# Fitting a minibinder to a mycobacterial WXG100 protein

How does a small protein cover a greasy surface without stranding the polar groups scattered through it? That was the problem posed by this site on a WXG100 family type VII secretion target from Mycobacteriaceae, where leucines and tryptophans lay among serines, glutamines and histidines.

Target sequence: MSDVLKVDIDGLSAGSSKMAEQSTALSAAHGQSVSSVGAAQSGWVGSSAQALSSLTEHWNTLTAKHTAALDHQAAGMDTSAKMFSYMEERNAETLKAVGEQADRTT

The starting 71-residue minibinder: SPSSFIVVILMDQIKSLIKLVREEKDPADKKPLKAILKDQAERAKQLIKDSDDPEDAEEAKKLLDEVEKEI

A model of the two together, with the target as the first chain:
């Protein structure tokens, strides 16, 4: 049971949490941008209002893309951390079984 | 801190708003666009103060100088 493997697993879990936090922060920042647009658009009509609405739709698409990518990276890091944890448990069980029958594997 | 992605996104939004302000010829329609641009620029100023990335901070400073020309 190597300290190097535990450090790598903890690093993956911490990285996953940081990516999820970035996704949440990005969604919140986008909400602030939408709020600014909404406050300015009250009672306003015309071609510039339509151009701004189209720009806001573009920001929605970009935010969805970036948050999806961050969430996907977070999920991958979390899955990797769980896979390495399972492999560490299985390796420990294998070493115990080998040691009970013969010399320990080093 | 996770602010690096937010700074990049906010700068892109500011660039887009500058284009809308420049393309709008009616002062009555420029006014709400400028209000949004001012709000986003203030957010960017706050994020720059917290940024540890000098390249993002320098790019954001140049963009904020451009904003001052439009408002």
């Amino acid at each position: 049971m190597s300290d190097v493997l535990k450090v790598d697993i903890d690093g993956l879990s911490a990285g996953s949490s940081k990516m999820a936090e970035q996704s949440t922060a990005l969604s919140a920042a986008h909400g602030q941008s939408v709020s600014s647009v909404g406050a300015a658009q009250s009672g306003w009509v015309g071609s510039s209002a339509q151009a701004l609405s189209s720009l806001t739709e573009h920001w929605n698409t970009l935010t969805a893309k970036h948050t999806a990518a961050l969430d996907h990276q977070a999920a991958g890091m979390d899955t990797s951390a769980k896979m390495f944890s399972y492999m560490e448990e299985r390796n420990a069980e294998t070493l115990k079984a080998v040691g009970e029958q013969a010399d320990r594997t080093t | 801190s996770p602010s690096s992605f937010i700074v990049v996104i906010l700068m892109d939004q500011i660039k887009s708003l500058i284009k809308l302000v420049r393309e709008e010829k009616d002062p009555a329609d420029k006014k709400p666009l400028k209000a949004i641009l001012k709000d986003q620029a203030e957010r960017a100023k706050q994020l720059i103060k917290d940024s540890d990335d000098p390249e993002d901070a320098e790019e954001a400073k140049k963009l904020l100088d451009e904003v001052e020309k439009e408002i």

The binder's first helix lay along the target's Leu26, Leu52, Leu55, Trp59 and Leu70. Its second met the target's polar Gln32, Ser33 and Ser36, along with Trp44 in a loop. Each design was made from the best design so far and compared with it. All structures and outcomes here were computed, and none was tested experimentally.

## L20M/L33M

With L20M/L33M, the modelled interaction got much weaker. The binder's Leu20 had rested against the target's Leu52, and Leu33 against its Trp44; the variant had no reliable bound arrangement. Flexible methionine may have fitted less snugly than branched leucine at either position.

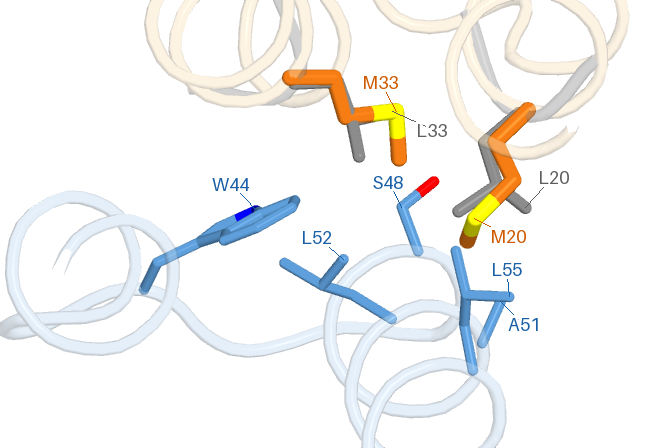
L20M/L33M overlaid on the earlier pose near the target's Trp44 and Leu52, with old side chains gray, new ones orange and target residues blue. Dashes in these pictures mark polar contacts in a single prediction; a bond that most other predictions lack is treated as absent in the text.

## F5W/L33R

F5W/L33R was predicted to diminish binding. The binder's Trp5 kept phenylalanine's contact with the target's Leu70 and added its His66, while Arg33 stayed against the target's Trp44 and hydrogen-bonded to its Ser48. However, the binder's Glu24, Asp29 and Asp39 lost their hydrogen bonds to the target's Ser48, Trp44 and Ser36, respectively, which may have outweighed the gains.

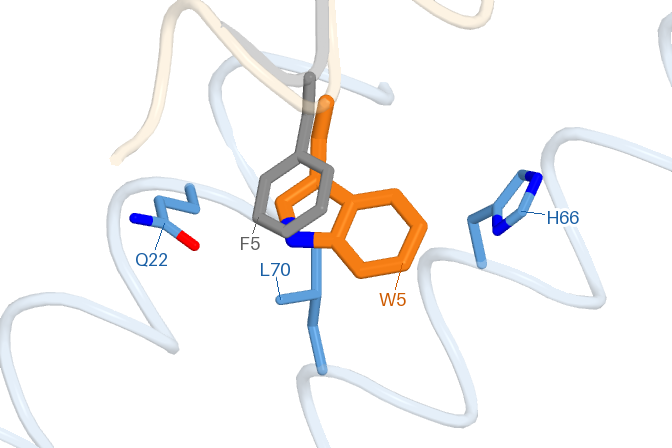
F5W beside the target's Gln22, His66 and Leu70.

## L33I/R43M

The pair L33I/R43M was predicted to be very harmful, and the binder could not be placed with confidence. Isoleucine changed the shape facing the target's Trp44, and methionine could not reproduce the hydrogen bonds from the binder's Arg43 to the target's Gln32, Ser33 and Ala29 backbone. Either could have been responsible.

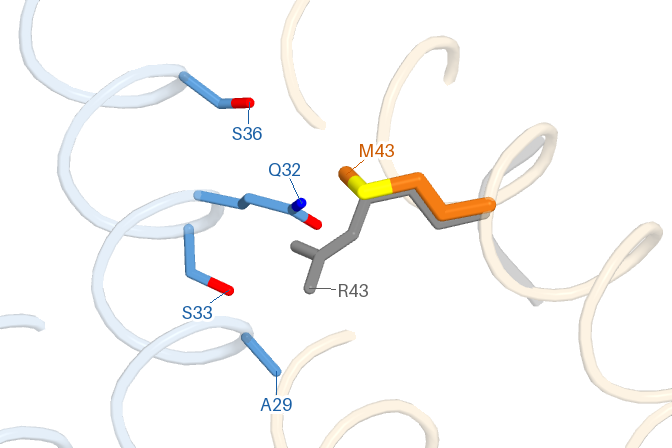
R43M overlaid on the earlier pose near the target's Ala29, Gln32 and Ser33.

## L17F

On its own, L17F sharply diminished predicted binding. The binder's Leu17 had leaned on the target's Trp59, and no dependable complex emerged with phenylalanine. Aromatic rings often pair well, but this one may have been too broad and rigid for the space.

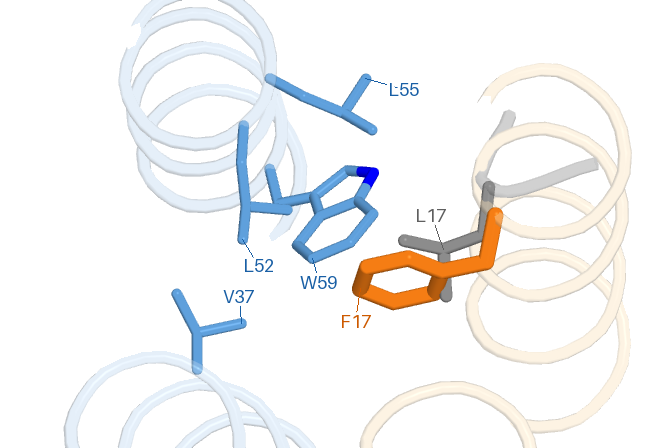
L17F among the target's Leu52, Leu55 and Trp59.

## P2L/R43Y

The modelled interaction became far weaker with P2L/R43Y, leaving the binder's position uncertain. Its Pro2 had touched the target's Gln22, and its Arg43 had hydrogen-bonded around the target's Gln32. Leucine loosened a backbone constraint while tyrosine put a stiff ring in place of a flexible, charged chain, and their effects could not be separated.

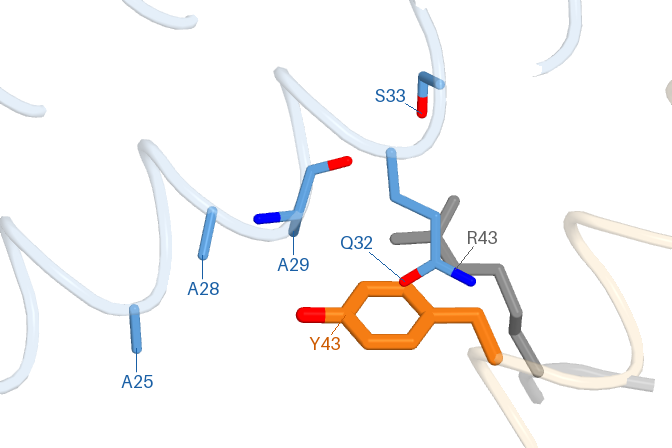
R43Y near the target's Ala29, Gln32 and Ser33.

## A28K/P32K

A28K/P32K was predicted to boost binding, and became the best design so far. The binder's Lys32 lay against the target's Trp44, as proline had, while position 28 made no lasting contact before or after. The binder's Arg43 even lost hydrogen bonds to the target's Gln32 and Ala29 backbone, so the contacts did not explain the gain. Removing proline may have steadied the helix, or added positive charge may have helped.

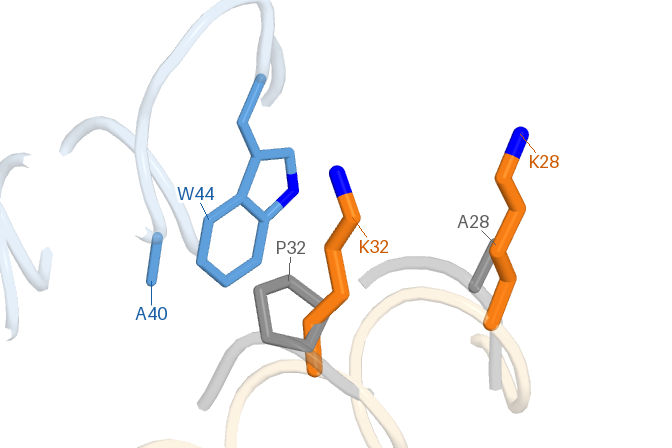
A28K/P32K with the target's Ala40 and Trp44.

## S3L/D29Y

Adding S3L/D29Y to the lysine-bearing design was predicted to be severely harmful. The binder's Ser3 had hydrogen-bonded to the target's Gln22, and Asp29 had both touched and hydrogen-bonded to the target's Trp44. Trading these small polar residues for bulkier, greasier ones left no convincing complex.

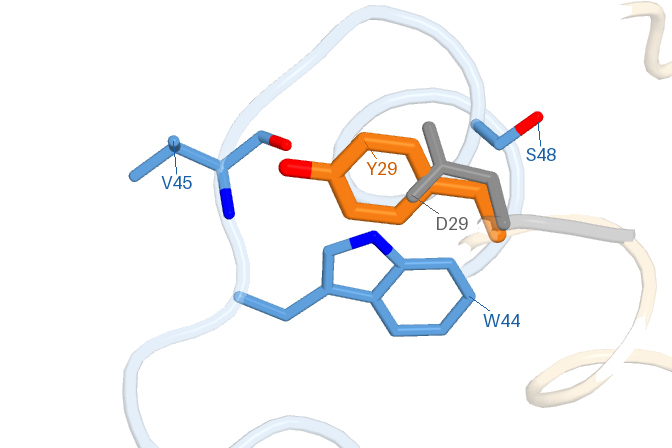
D29Y overlaid on the earlier pose near the target's Trp44 and Ser48.

## I9F

I9F was predicted to be harmless but brought no clear benefit, and was not kept. The binder's Ile9 had touched the target's Leu26 and His66; phenylalanine retained Leu26 and met His30 instead. There seemed to be room here for either hydrophobic shape.

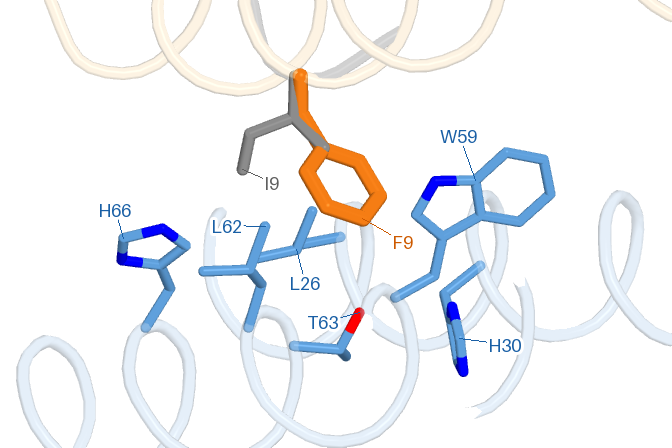
I9F among the target's Leu26, His30 and His66.

## L17G

Predicted binding fell steeply with L17G, and no trustworthy pose remained. Glycine removed the side chain that had met the target's Trp59, and it also tends to destabilize helices. Together with L17F, this suggested that the position needed a hydrophobic group of about leucine's size.

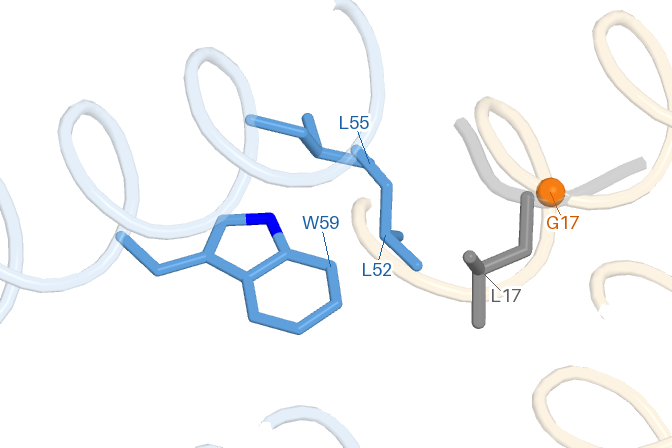
L17G overlaid on the earlier pose near the target's Leu55 and Trp59.

## I6M/D39P

I6M/D39P left the modelled interaction about as strong as before, and was set aside. The binder's Met6 kept isoleucine's contact with the target's Ala25 but lost its Leu26, and Pro39 gave up aspartate's hydrogen bond to the target's Ser36. Regained contacts, from the binder's Ile36 to the target's Leu52 and from its Arg43 to the target's Gln32, may have compensated.

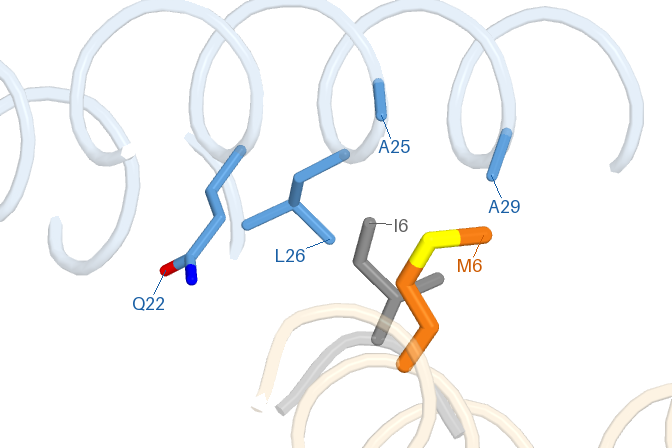
I6M beside the target's Ala25 and Leu26.

## R43Q

The replacement R43Q was predicted to be neutral, so arginine stayed. Like arginine, the binder's Gln43 touched the target's Gln32, and it added hydrogen bonds to the target's Ser36 and Ser33 backbone. A positive charge was apparently dispensable here, and the extra bonds may merely have replaced bonds to water.

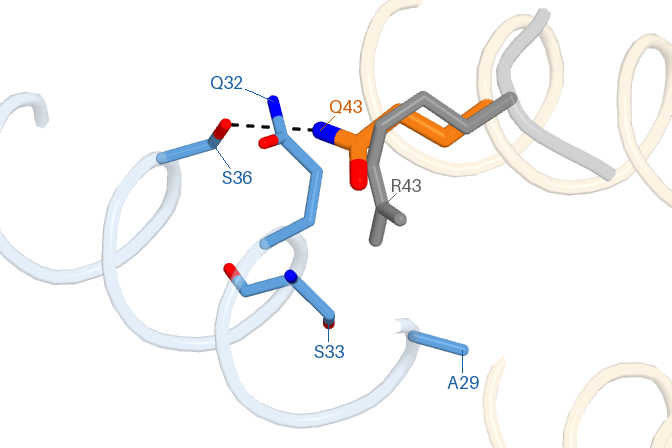
R43Q near the target's Gln32, Ser33 and Ser36.

## F5M/L20Y

F5M/L20Y greatly weakened the modelled interaction, and the binder found no well-defined placement. Its Phe5 had covered the target's Leu26, His66 and Leu70, and its Leu20 had met the target's Ala51 and Leu52. Losing a ring at one end of the helix, crowding one in at the other, or both could have spoiled the fit.

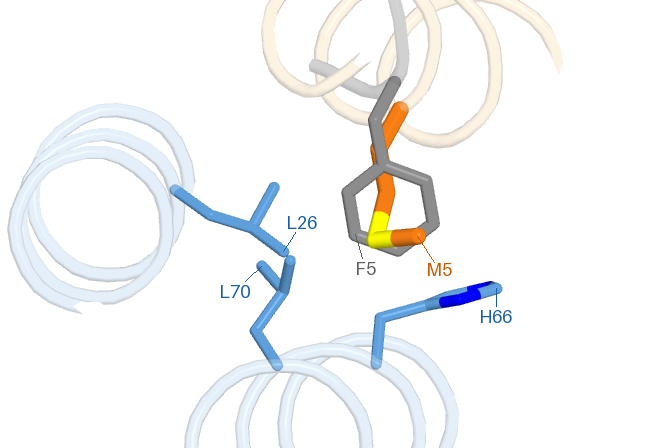
F5M with the target's Leu26, His66 and Leu70.

## D29N/R43K

Though chemically conservative, D29N/R43K was predicted to be highly harmful. The binder's Asp29 had hydrogen-bonded to the target's Trp44, and its Arg43 had rested on the target's Gln32; the variant's contacts were too uncertain to read. Since position 43 had tolerated glutamine, the loss of aspartate was the likelier cause, though this pair could not establish that.

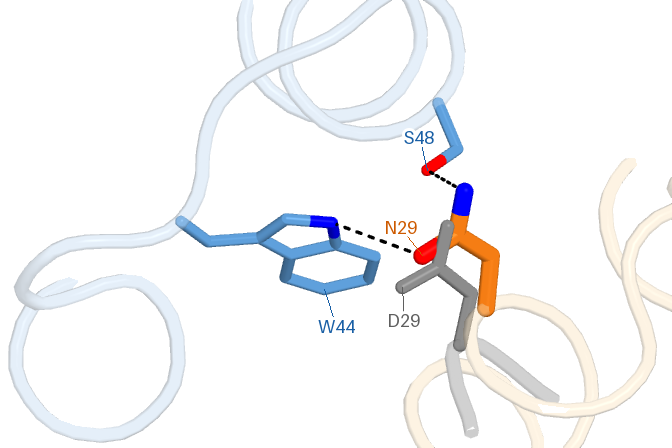
D29N beside the target's Trp44 and Ser48.

## Q13R

With Q13R, the modelled interaction got much stronger, making this the best design so far. The binder's Gln13 had hydrogen-bonded to the target's Ser33 and lain against its Trp59. Arginine kept the Trp59 contact but bonded to the target's His30 and Thr63 instead. Its longer reach and multiple donors probably let it bridge polar groups while covering the tryptophan. The binder's Asp29 and Gln40 also gained contacts with the target's Ser48 and Val37, respectively.

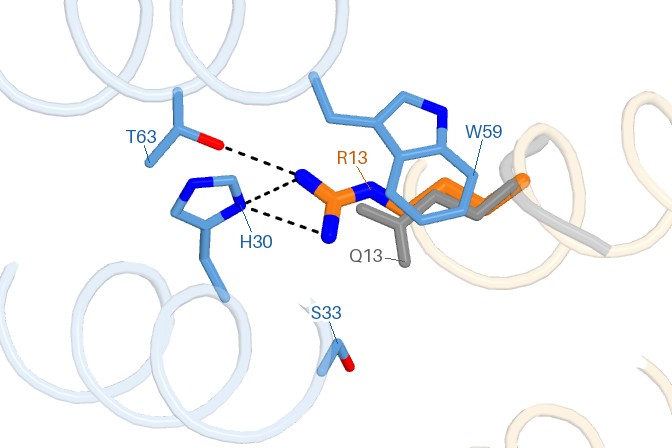
Q13R among the target's His30, Ser33, Trp59 and Thr63.

## L17G/D29P

Built on the Arg13 design, L17G/D29P was predicted to diminish binding drastically and gave no credible complex. Glycine again removed the packing against the target's Trp59, while proline could not accept a hydrogen bond from the target's Trp44 as aspartate's side chain could. L17G had already been damaging alone, so proline's share was unclear.

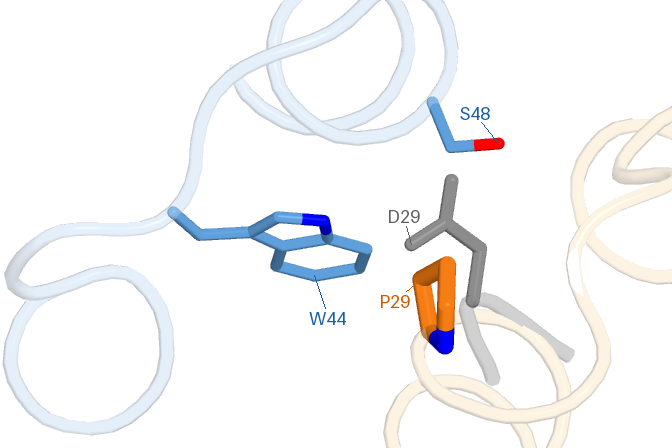
D29P overlaid on the earlier pose near the target's Trp44 and Ser48.

## S16W/L20Y

S16W/L20Y was predicted to be harmful. The binder's Trp16 touched the target's Leu55, as serine had, while Tyr20 traded leucine's contact with the target's Leu52 for its Ala51 and Leu55. The binder's Asp29 also slipped off the target's Ser48. The added bulk may have nudged the helices out of their preferred seating.

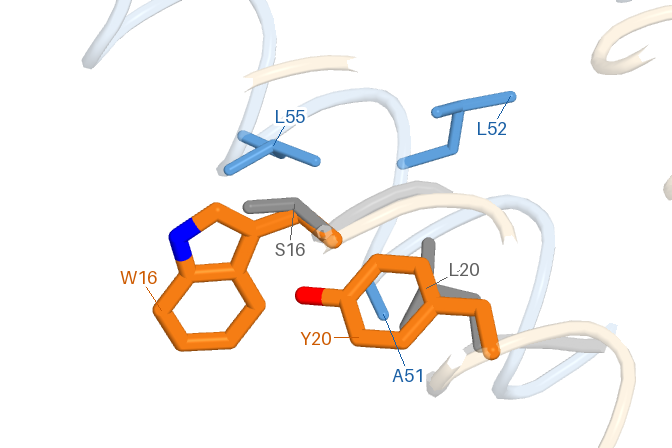
S16W/L20Y near the target's Ala51, Leu52 and Leu55.

## D29N

By itself, D29N made the modelled interaction far weaker. The binder's Asn29 still touched the target's Trp44 but lost aspartate's hydrogen bond to it and the contact with the target's Ser48. The binder's Gln40 also lost its hold on the target's Val37 and Ser33 backbone. Asparagine matches aspartate in size, so the charged carboxylate, a better hydrogen-bond acceptor, was probably what mattered.

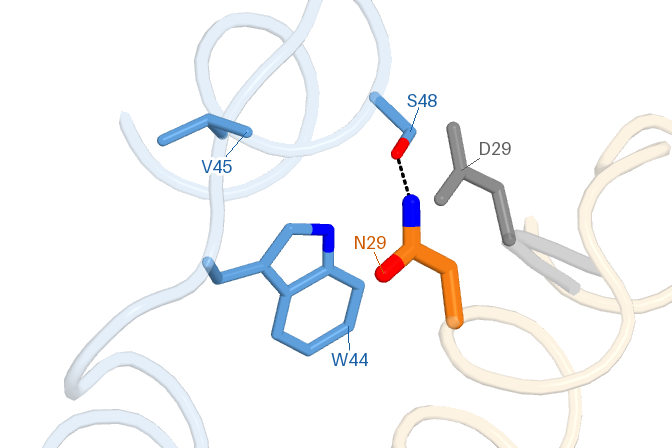
D29N with the target's Trp44, Val45 and Ser48.

## What this target wants from a binder

The best design overall carried Q13R/A28K/P32K. Its interface was modelled with confidence, and its predicted binding was far stronger than that of the starting design.

Final sequence: SPSSFIVVILMDRIKSLIKLVREEKDPKDKKKLKAILKDQAERAKQLIKDSDDPEDAEEAKKLLDEVEKEI

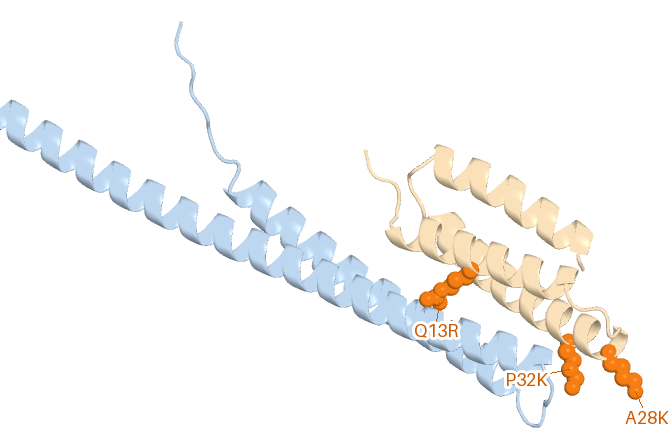
The final complex, with the target pale blue, the binder pale orange and the side chains that differ from the start as orange spheres.

The predictions most clearly favored three binder residues: a long hydrogen-bond donor, Arg13, reaching the target's His30 and Thr63; a medium-sized aliphatic Leu17 against the target's Trp59; and an acidic Asp29 at the target's Trp44. They also favored lysines at binder positions 28 and 32, tested only together.

The binder's Phe5, Leu20 and Leu33 supplied hydrophobic packing against the target's Leu70, Leu52 and Trp44, respectively. Every design that changed them fared worse, though always with another replacement present. The binder's Glu24 and Gln40 provided hydrogen bonds to the target's Ser48 and Ser33 but were never varied. Binder positions 6, 9, 39 and 43 tolerated at least one alternative.

The predictions argued against phenylalanine or glycine at binder position 17, losing the carboxylate at 29, and bulky rings at 16 and 20 together. They favored a close fit with well-placed polar groups over simply adding contacts.